The binder covers a mixed surface on a glutaredoxin from Fructobacillus. Loops rich in arginine and lysine make up one part of it, and the other is a largely nonpolar patch of helical alanines, a leucine and a tyrosine, with a phenylalanine and a proline alongside.

Target sequence: MLKLYTRRTCAECAATKLYLKTKKVDYEEISLDKNPDLYDRFKAEGKKRTPIVESSIGDWLGFSPKKLSEYAQSLS

Starting antibody Fv: VH: QVQLVQSGAEVKKPGASVKVSCKASGYTFDDRPMHWVRQAPGQGLEWMGYINAYVDLIKYNEKFKGKATMTSDTSASTAYMELSSLRSDDTAVYYCARGSDDNDAFGYWGQGTTVTVSS VL: DIVMTQSPSTLSASVGDRVTITCKASQSITDILAWYQQKPGKAPKLLISDADSLESGVPSRFSGSGSGTEFTLTISSLQPDDFATYFCQQYYNIPWTFGQGTKLEIK

Folding the sequences together gives this model.
Amino acid sequence: MLKLYTRRTCAECAATKLYLKTKKVDYEEISLDKNPDLYDRFKAEGKKRTPIVESSIGDWLGFSPKKLSEYAQSLS
Amino acid sequence: QVQLVQSGAEVKKPGASVKVSCKASGYTFDDRPMHWVRQAPGQGLEWMGYINAYVDLIKYNEKFKGKATMTSDTSASTAYMELSSLRSDDTAVYYCARGSDDNDAFGYWGQGTTVTVSS
Amino acid sequence: DIVMTQSPSTLSASVGDRVTITCKASQSITDILAWYQQKPGKAPKLLISDADSLESGVPSRFSGSGSGTEFTLTISSLQPDDFATYFCQQYYNIPWTFGQGTKLEIK
């Protein structure tokens, strides 16, 4: 299942969630605001841009329609 | 390199409309939302809203609902903001802005478009 | 709406001074705060995001700190290029809001 790590009022997070909901693709949302240790670890790894996306087809940062489409196709 | 280039200054009479453009280059236009920020003469900055063209997601600051209309043309990599029923207190510099590479803080700004409303 | 209040409104200082500008949020915004510099007739320039992350190309004499409701921008040794107006901004809740600005003037 796709994991989506988000921050509060992140515009790219909003776009990503809307894309996934419209395509009826399941995902797990994990708030970095509620997980400060995890936020600090991602920051130390250089992963500052949100959403941080972890999936079976690979990982990426930010809103990527190309990657989201590729992931959705992999489910069928 | 990311660049945001806005349309030129406008002088309008009360009751008119104006449409400001913001042409983006140096990135994929649909990947990032475009924000609009205004600055009235001698005053601070006000966030007006954003548009994400790919998912048709528009968020307005409630203060500007009914005043501002945000649209875009992906084929031209251009965002638009239309102000309707102009009043003298709509006189301001209007900026388009994009989030930085890392977050939603505004790392990239257009040069600004001065809109002057005078009778 | 989250109100962002800056102090002081105007600050007079000399080249070489250490200056501090404060920004107070009306409610907790965690670390979701930016600092901008603006010179007359120019667009704002992003200095710091997420309270303490220095933007690429911004001199290391600029630093930010704070979390929750209180934040500071510090210039460790003021240079002639630093005389400008500075704004804080929260991007924690819509509508996103800016502080009223701090004008940094030459003494």

Every structure and every effect on binding described here is a computed prediction, not a measurement. Binder residues carry the prefix H: or L: for the heavy or light chain, and target residues have none. Numbering runs sequentially along each chain and follows no antibody scheme.

## Variant 1: H:L57E

Replacing H:Leu57 in CDR-H2 with glutamate leaves predicted binding about the same. The leucine rests against Ala14 and Leu18, whereas the glutamate only grazes that helix, as one might expect of a carboxylate facing nonpolar side chains. Nearby, H:Val55 loses Phe63, while H:Asn52 gains a hydrogen bond to the Ala11 backbone, which may compensate. The starting design remains the running best.

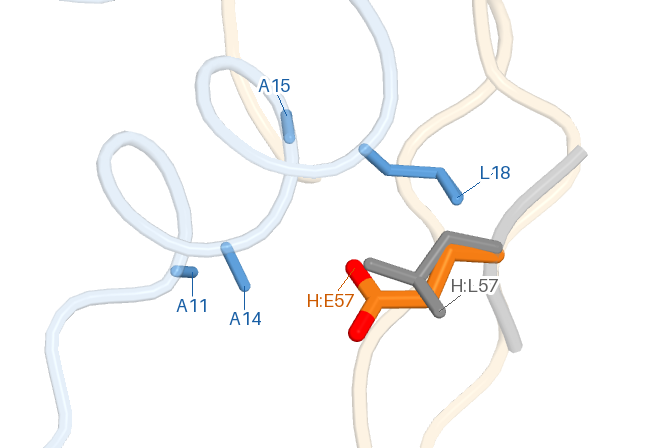
H:L57E beside Ala11, Ala14, Ala15 and Leu18, with the old side chain gray, the new one orange and target residues blue. Throughout, dashed lines are the polar contacts of just the one model drawn; a bond that most other predictions lack is treated as absent in the text.

## Variant 2: L:N93Q

With L:N93Q in CDR-L3, the design is neither a better nor a poorer predicted binder. Both amides hydrogen-bond to Arg8, so the extra methylene seems to be accommodated without adding anything. Elsewhere H:Arg32 stops packing against Arg49. The asparagine stays.

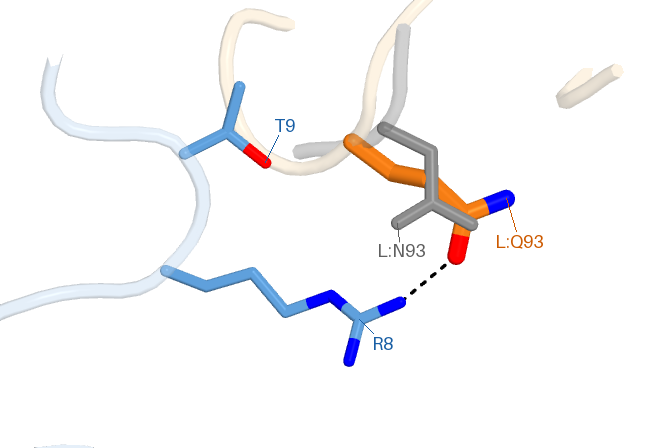
L:N93Q with Arg8 and Thr9.

## Variant 3: H:Y54R

H:Y54R, in CDR-H2, gives a poorer predicted binder and is dropped. The tyrosine lies against Tyr19, Phe63 and Pro65. Arginine still reaches the latter two but loses Tyr19. A patch made of rings probably suits a flat aromatic side chain better than a flexible, charged one.

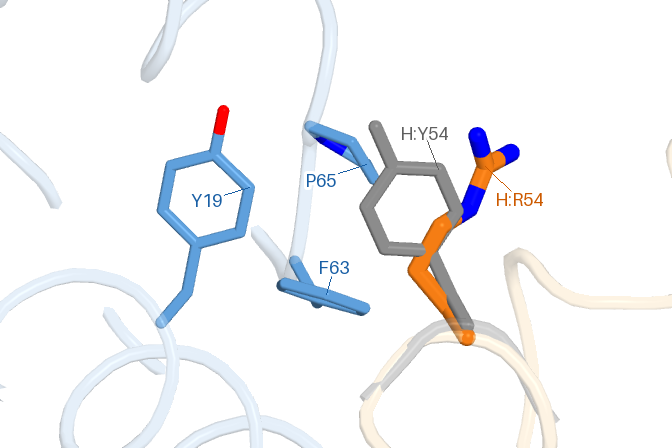
H:Y54R with Tyr19, Phe63 and Pro65.

## Variant 4: H:Y50W

Tryptophan in place of H:Tyr50, also in CDR-H2, makes no appreciable difference to the prediction. Either ring sits against Ala11, and the larger indole finds no additional partner. The running best is still the starting design.

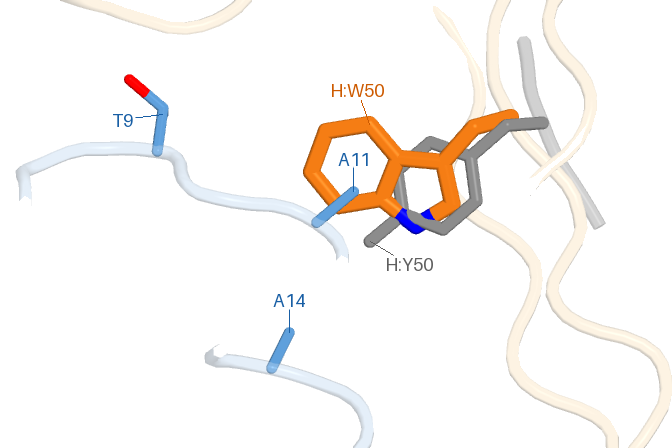
H:Y50W near Thr9, Ala11 and Ala14.

## Variant 5: L:I94Y

The L:I94Y variant is a better predicted binder and becomes the running best. This CDR-L3 position packs against Thr9 before and after, and the new contacts belong to its neighbors. The backbones of L:Tyr91 and L:Tyr92 gain hydrogen bonds to Thr9 and Arg8 respectively, and L:Trp96 now hydrogen-bonds to Thr9. The ring may therefore help by seating CDR-L3 more snugly against the target loop.

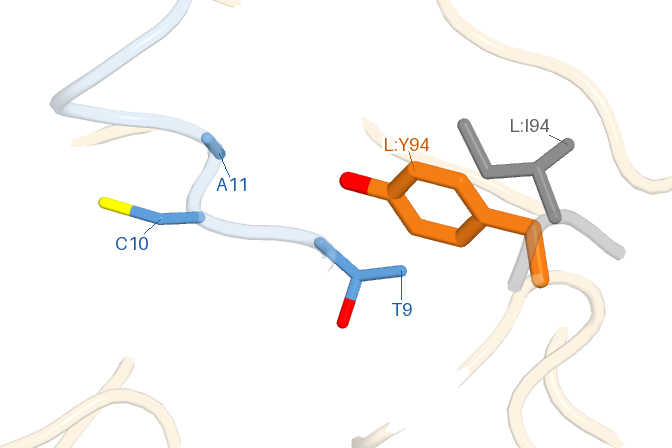
L:I94Y with Thr9, Cys10 and Ala11.

## Variant 6: L:Y94R

Putting arginine at the same position, L:Y94R, makes a much poorer predicted binder. It hardly reaches Thr9. Farther off, L:Asp31 loses its hydrogen bond and packing with Tyr39, and H:Arg32 comes away from Arg49, although H:Val55 picks up Tyr19. Isoleucine and tyrosine both offered Thr9 a nonpolar face, and a mobile cation is probably a bad substitute, especially beside a loop carrying Arg7 and Arg8. L:Tyr94 is retained.

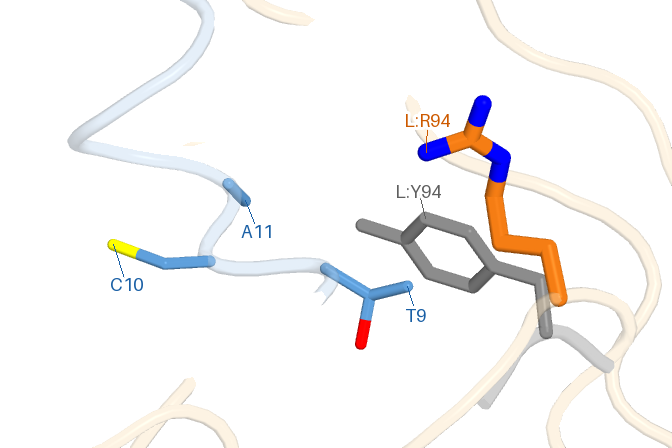
L:Y94R with Thr9, Cys10 and Ala11.

## Variant 7: H:G99I

H:G99I, in CDR-H3, yields a better predicted binder and joins L:I94Y in the running best. Neither glycine nor isoleucine makes a consistent target contact here, so direct packing does not explain the result. Around the site, H:Asp31 now meets Pro65, H:Pro33 meets Glu12, and the H:Asp101 backbone hydrogen-bonds to Arg49. A plausible reading is that a branched residue restrains a loop that glycine left flexible, and helps position its neighbors.

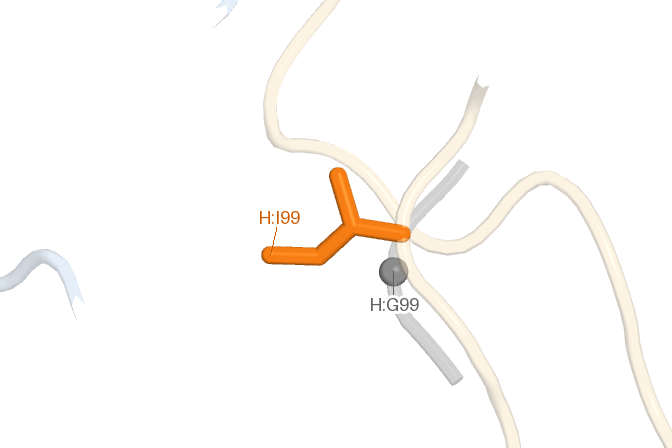
H:G99I, with no target residue close enough to draw.

## Variant 8: H:D56N

Predicted binding holds level with H:D56N. This CDR-H2 position has no lasting contact with the target as either acid or amide, and its charge appears to matter little. The replacement is not carried forward.

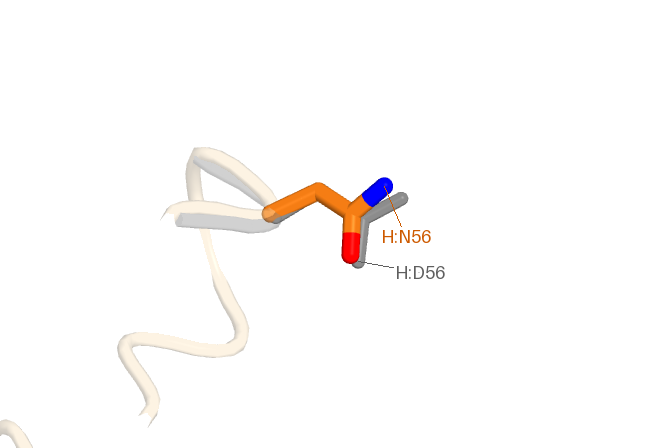
H:D56N, with no target residue within drawing range.

## Variant 9: H:R32Y

Exchanging H:Arg32 in CDR-H1 for tyrosine produces a poorer predicted binder. Locally the trade looks attractive: arginine packs against Arg49 despite their like charges, and tyrosine keeps that packing, removes the repulsion and adds a hydrogen bond. Packing also appears between H:Leu57 and Leu18, H:Ile99 and Glu12, and H:Asp102 and Lys48.

However, the contacts that arrived with H:G99I all disappear, namely H:Asp31 with Pro65, H:Pro33 with Glu12 and H:Asp101 with Arg49. That rearrangement may outweigh the local benefit, and nearby Glu12 may also prefer a cation. The running best keeps its arginine.

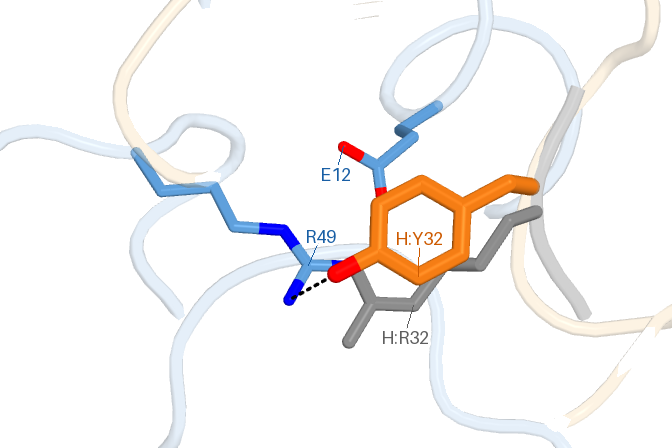
H:R32Y with Glu12 and Arg49.

## Variant 10: L:Y91R

With L:Y91R in CDR-L3, the design is a better predicted binder, and the replacement enters the running best alongside L:I94Y and H:G99I. Both residues hydrogen-bond to Thr9 through the backbone, so the changes lie elsewhere. Arg7 trades a salt bridge with H:Asp104 for one with L:Asp31, and H:Ile99 comes to rest against Arg49. Backbone hydrogen bonds from H:Asp102 to Arg49 and from L:Tyr92 to Thr9 are lost. The new arginine may reorganize the binder's acidic side chains, but such mixed changes do not establish a cause.

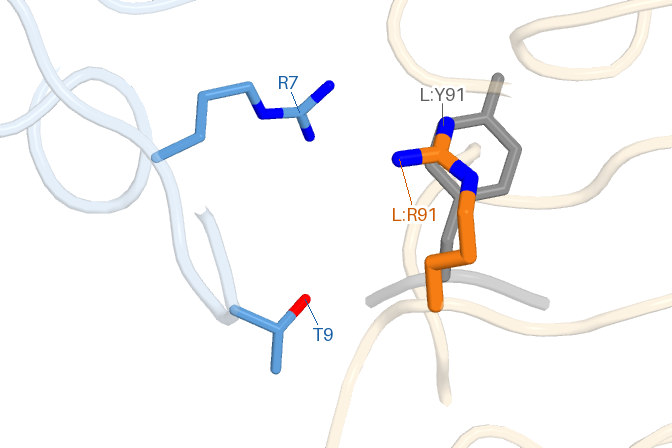
L:Y91R with Arg7 and Thr9.

## Variant 11: H:D56N

On this newer background, H:D56N is an equivalent predicted binder to the running best. The position still makes no stable contact with the target. In the light chain, L:Asp50 gains a salt bridge to Arg7 while L:Arg91 brings a like charge near it, effects that could cancel. The aspartate stays.

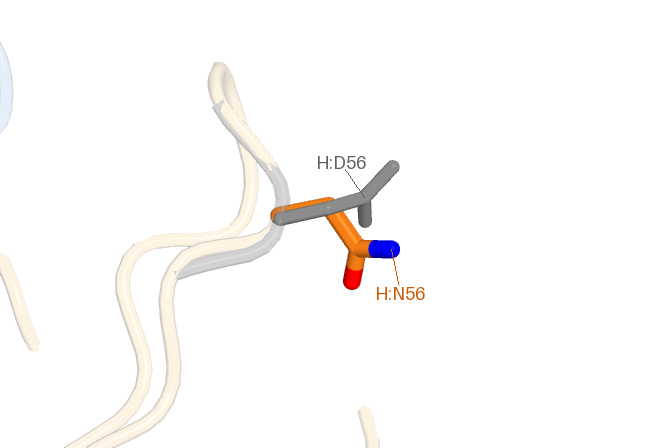
H:D56N, with no target residue near enough to show.

## Variant 12: H:Y54R

Made on the current running best, H:Y54R gives a much poorer predicted binder and is set aside. As before, arginine keeps Phe63 and Pro65 but gives up Tyr19. This time H:Arg32 also loses its packing against Glu12, and L:Asp31 its packing and hydrogen bond with Tyr39. The same local loss on two backgrounds suggests that the ring matters for spanning this patch, and the wider disturbance may explain the larger penalty.

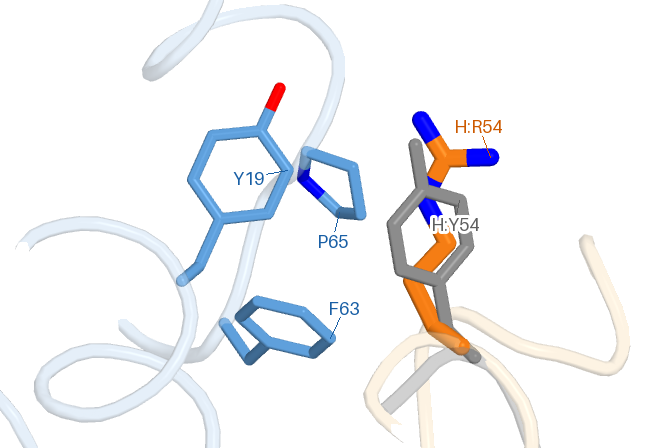
H:Y54R beside Tyr19, Phe63 and Pro65.

## Variant 13: H:D30A

Trimming H:Asp30 in CDR-H1 to alanine leaves the prediction essentially unchanged, and the variant is not kept. The aspartate only brushes Phe63, and alanine has no regular partner. H:Arg32 and H:Ile99 both lose their packing against Arg49, and H:Arg32 its hydrogen bond to the Phe63 backbone, which suggests that these particular contacts are dispensable.

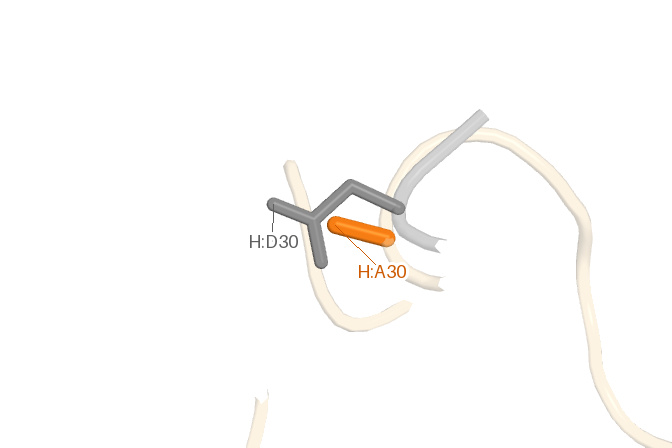
H:D30A, with no target residue close enough to draw.

## Variant 14: L:I32L

L:I32L, in CDR-L1, is a comparable predicted binder. Both isomers lie against Arg7 and Arg8, presumably along their aliphatic stems, where nonpolar bulk seems to count for more than the position of the branch. Isoleucine remains.

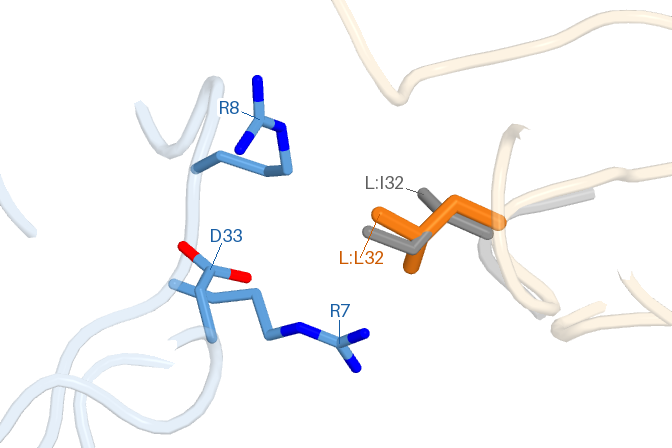
L:I32L near the target's Arg7, Arg8 and Asp33.

## Variant 15: L:S53G

Removing a CDR-L2 side chain with L:S53G has little effect on predicted binding. Serine packs against Lys48, which glycine merely skims, and H:Asp31 also loses Pro65. Neither contact appears to contribute much. The running best is unchanged.

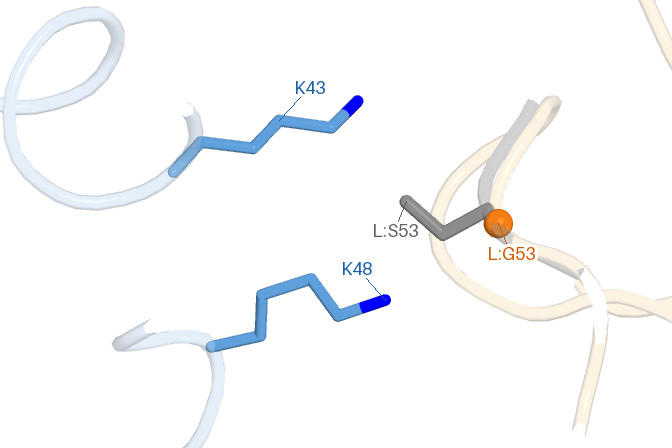
L:S53G with Lys43 and Lys48.

## Variant 16: H:D30I

The H:D30I variant is no better and no poorer as a predicted binder. Isoleucine extends the aspartate's glancing contact with Phe63 to Pro65 without settling against either, while H:Asp31 loses its own packing on Pro65. The position seems too peripheral to exploit the patch, and aspartate is retained.

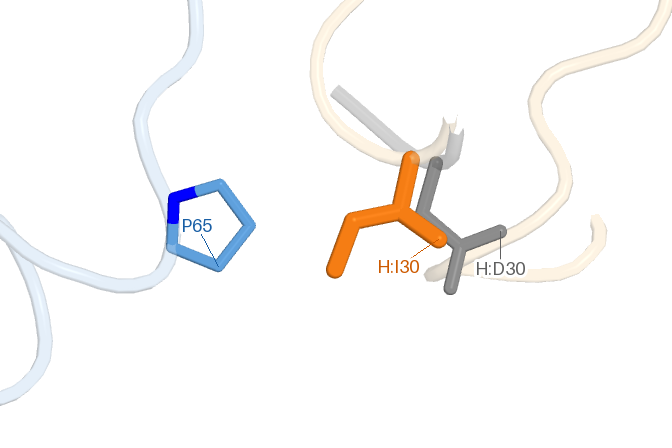
H:D30I near Pro65.

## Variant 17: H:P33N

H:P33N, in CDR-H1, comes out about even with the running best in predicted binding. Proline packs against Ala11 and Glu12, whereas asparagine keeps only Ala11 and hydrogen-bonds to its backbone. H:Val55 gains Tyr19 and H:Ile99 gains Glu12, but H:Arg32 loses its packing against Glu12 and its hydrogen bond to Phe63. The exchanges apparently balance, and proline stays.

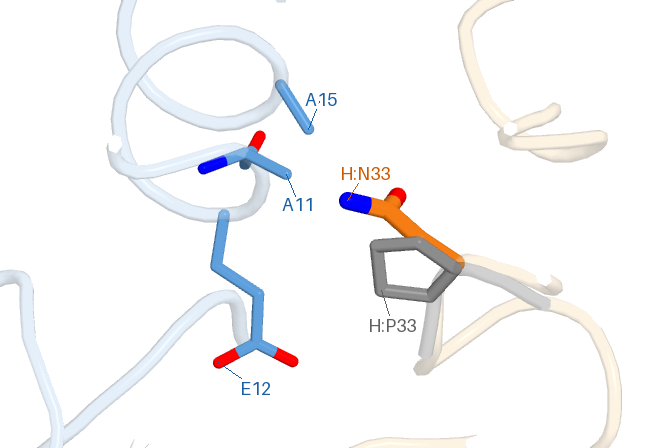
H:P33N with Ala11, Glu12 and Ala15.

## The overall best

The best design of the series carries H:G99I/L:Y91R/L:I94Y. It is a far better predicted binder than the start, and its interface is modelled with confidence.

Its sequence: VH: QVQLVQSGAEVKKPGASVKVSCKASGYTFDDRPMHWVRQAPGQGLEWMGYINAYVDLIKYNEKFKGKATMTSDTSASTAYMELSSLRSDDTAVYYCARISDDNDAFGYWGQGTTVTVSS VL: DIVMTQSPSTLSASVGDRVTITCKASQSITDILAWYQQKPGKAPKLLISDADSLESGVPSRFSGSGSGTEFTLTISSLQPDDFATYFCQQRYNYPWTFGQGTKLEIK

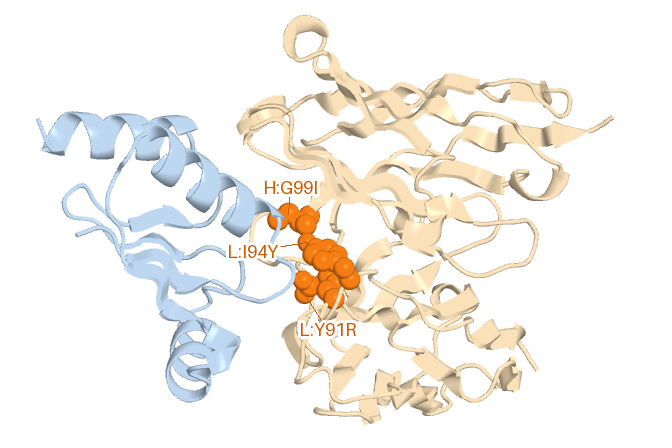
The whole final complex, with the target pale blue, the binder pale orange and side chains that differ from the start as orange spheres.

## What this target wants from a binder

The predictions favor tyrosine at two sites. H:Tyr54 spans Tyr19, Phe63 and Pro65, and L:Tyr94 covers Thr9 while its CDR-L3 neighbors hydrogen-bond to Arg8 and Thr9. Arginine is the replacement to avoid at both. It is preferred over tyrosine, however, at H:32, where it forms a salt bridge with Glu12 in the final model, and at L:91, where the benefit seems indirect. In CDR-H3, isoleucine is favored over glycine at H:99, perhaps for shaping the loop that meets Arg49.

Around these positions, the favored model sets H:Pro33, H:Tyr50, H:Val55 and H:Leu57 against the helix from Ala11 to Leu18, and pairs Arg7 and Lys43 with light-chain aspartates, though no variant tests those acids. The replacements tried at H:30, H:33, H:50, H:56, H:57, L:32, L:53 and L:93 are tolerated without predicted gain. An added local hydrogen bond is not enough to improve the prediction, so each replacement is best judged by what happens across the neighboring loops as well.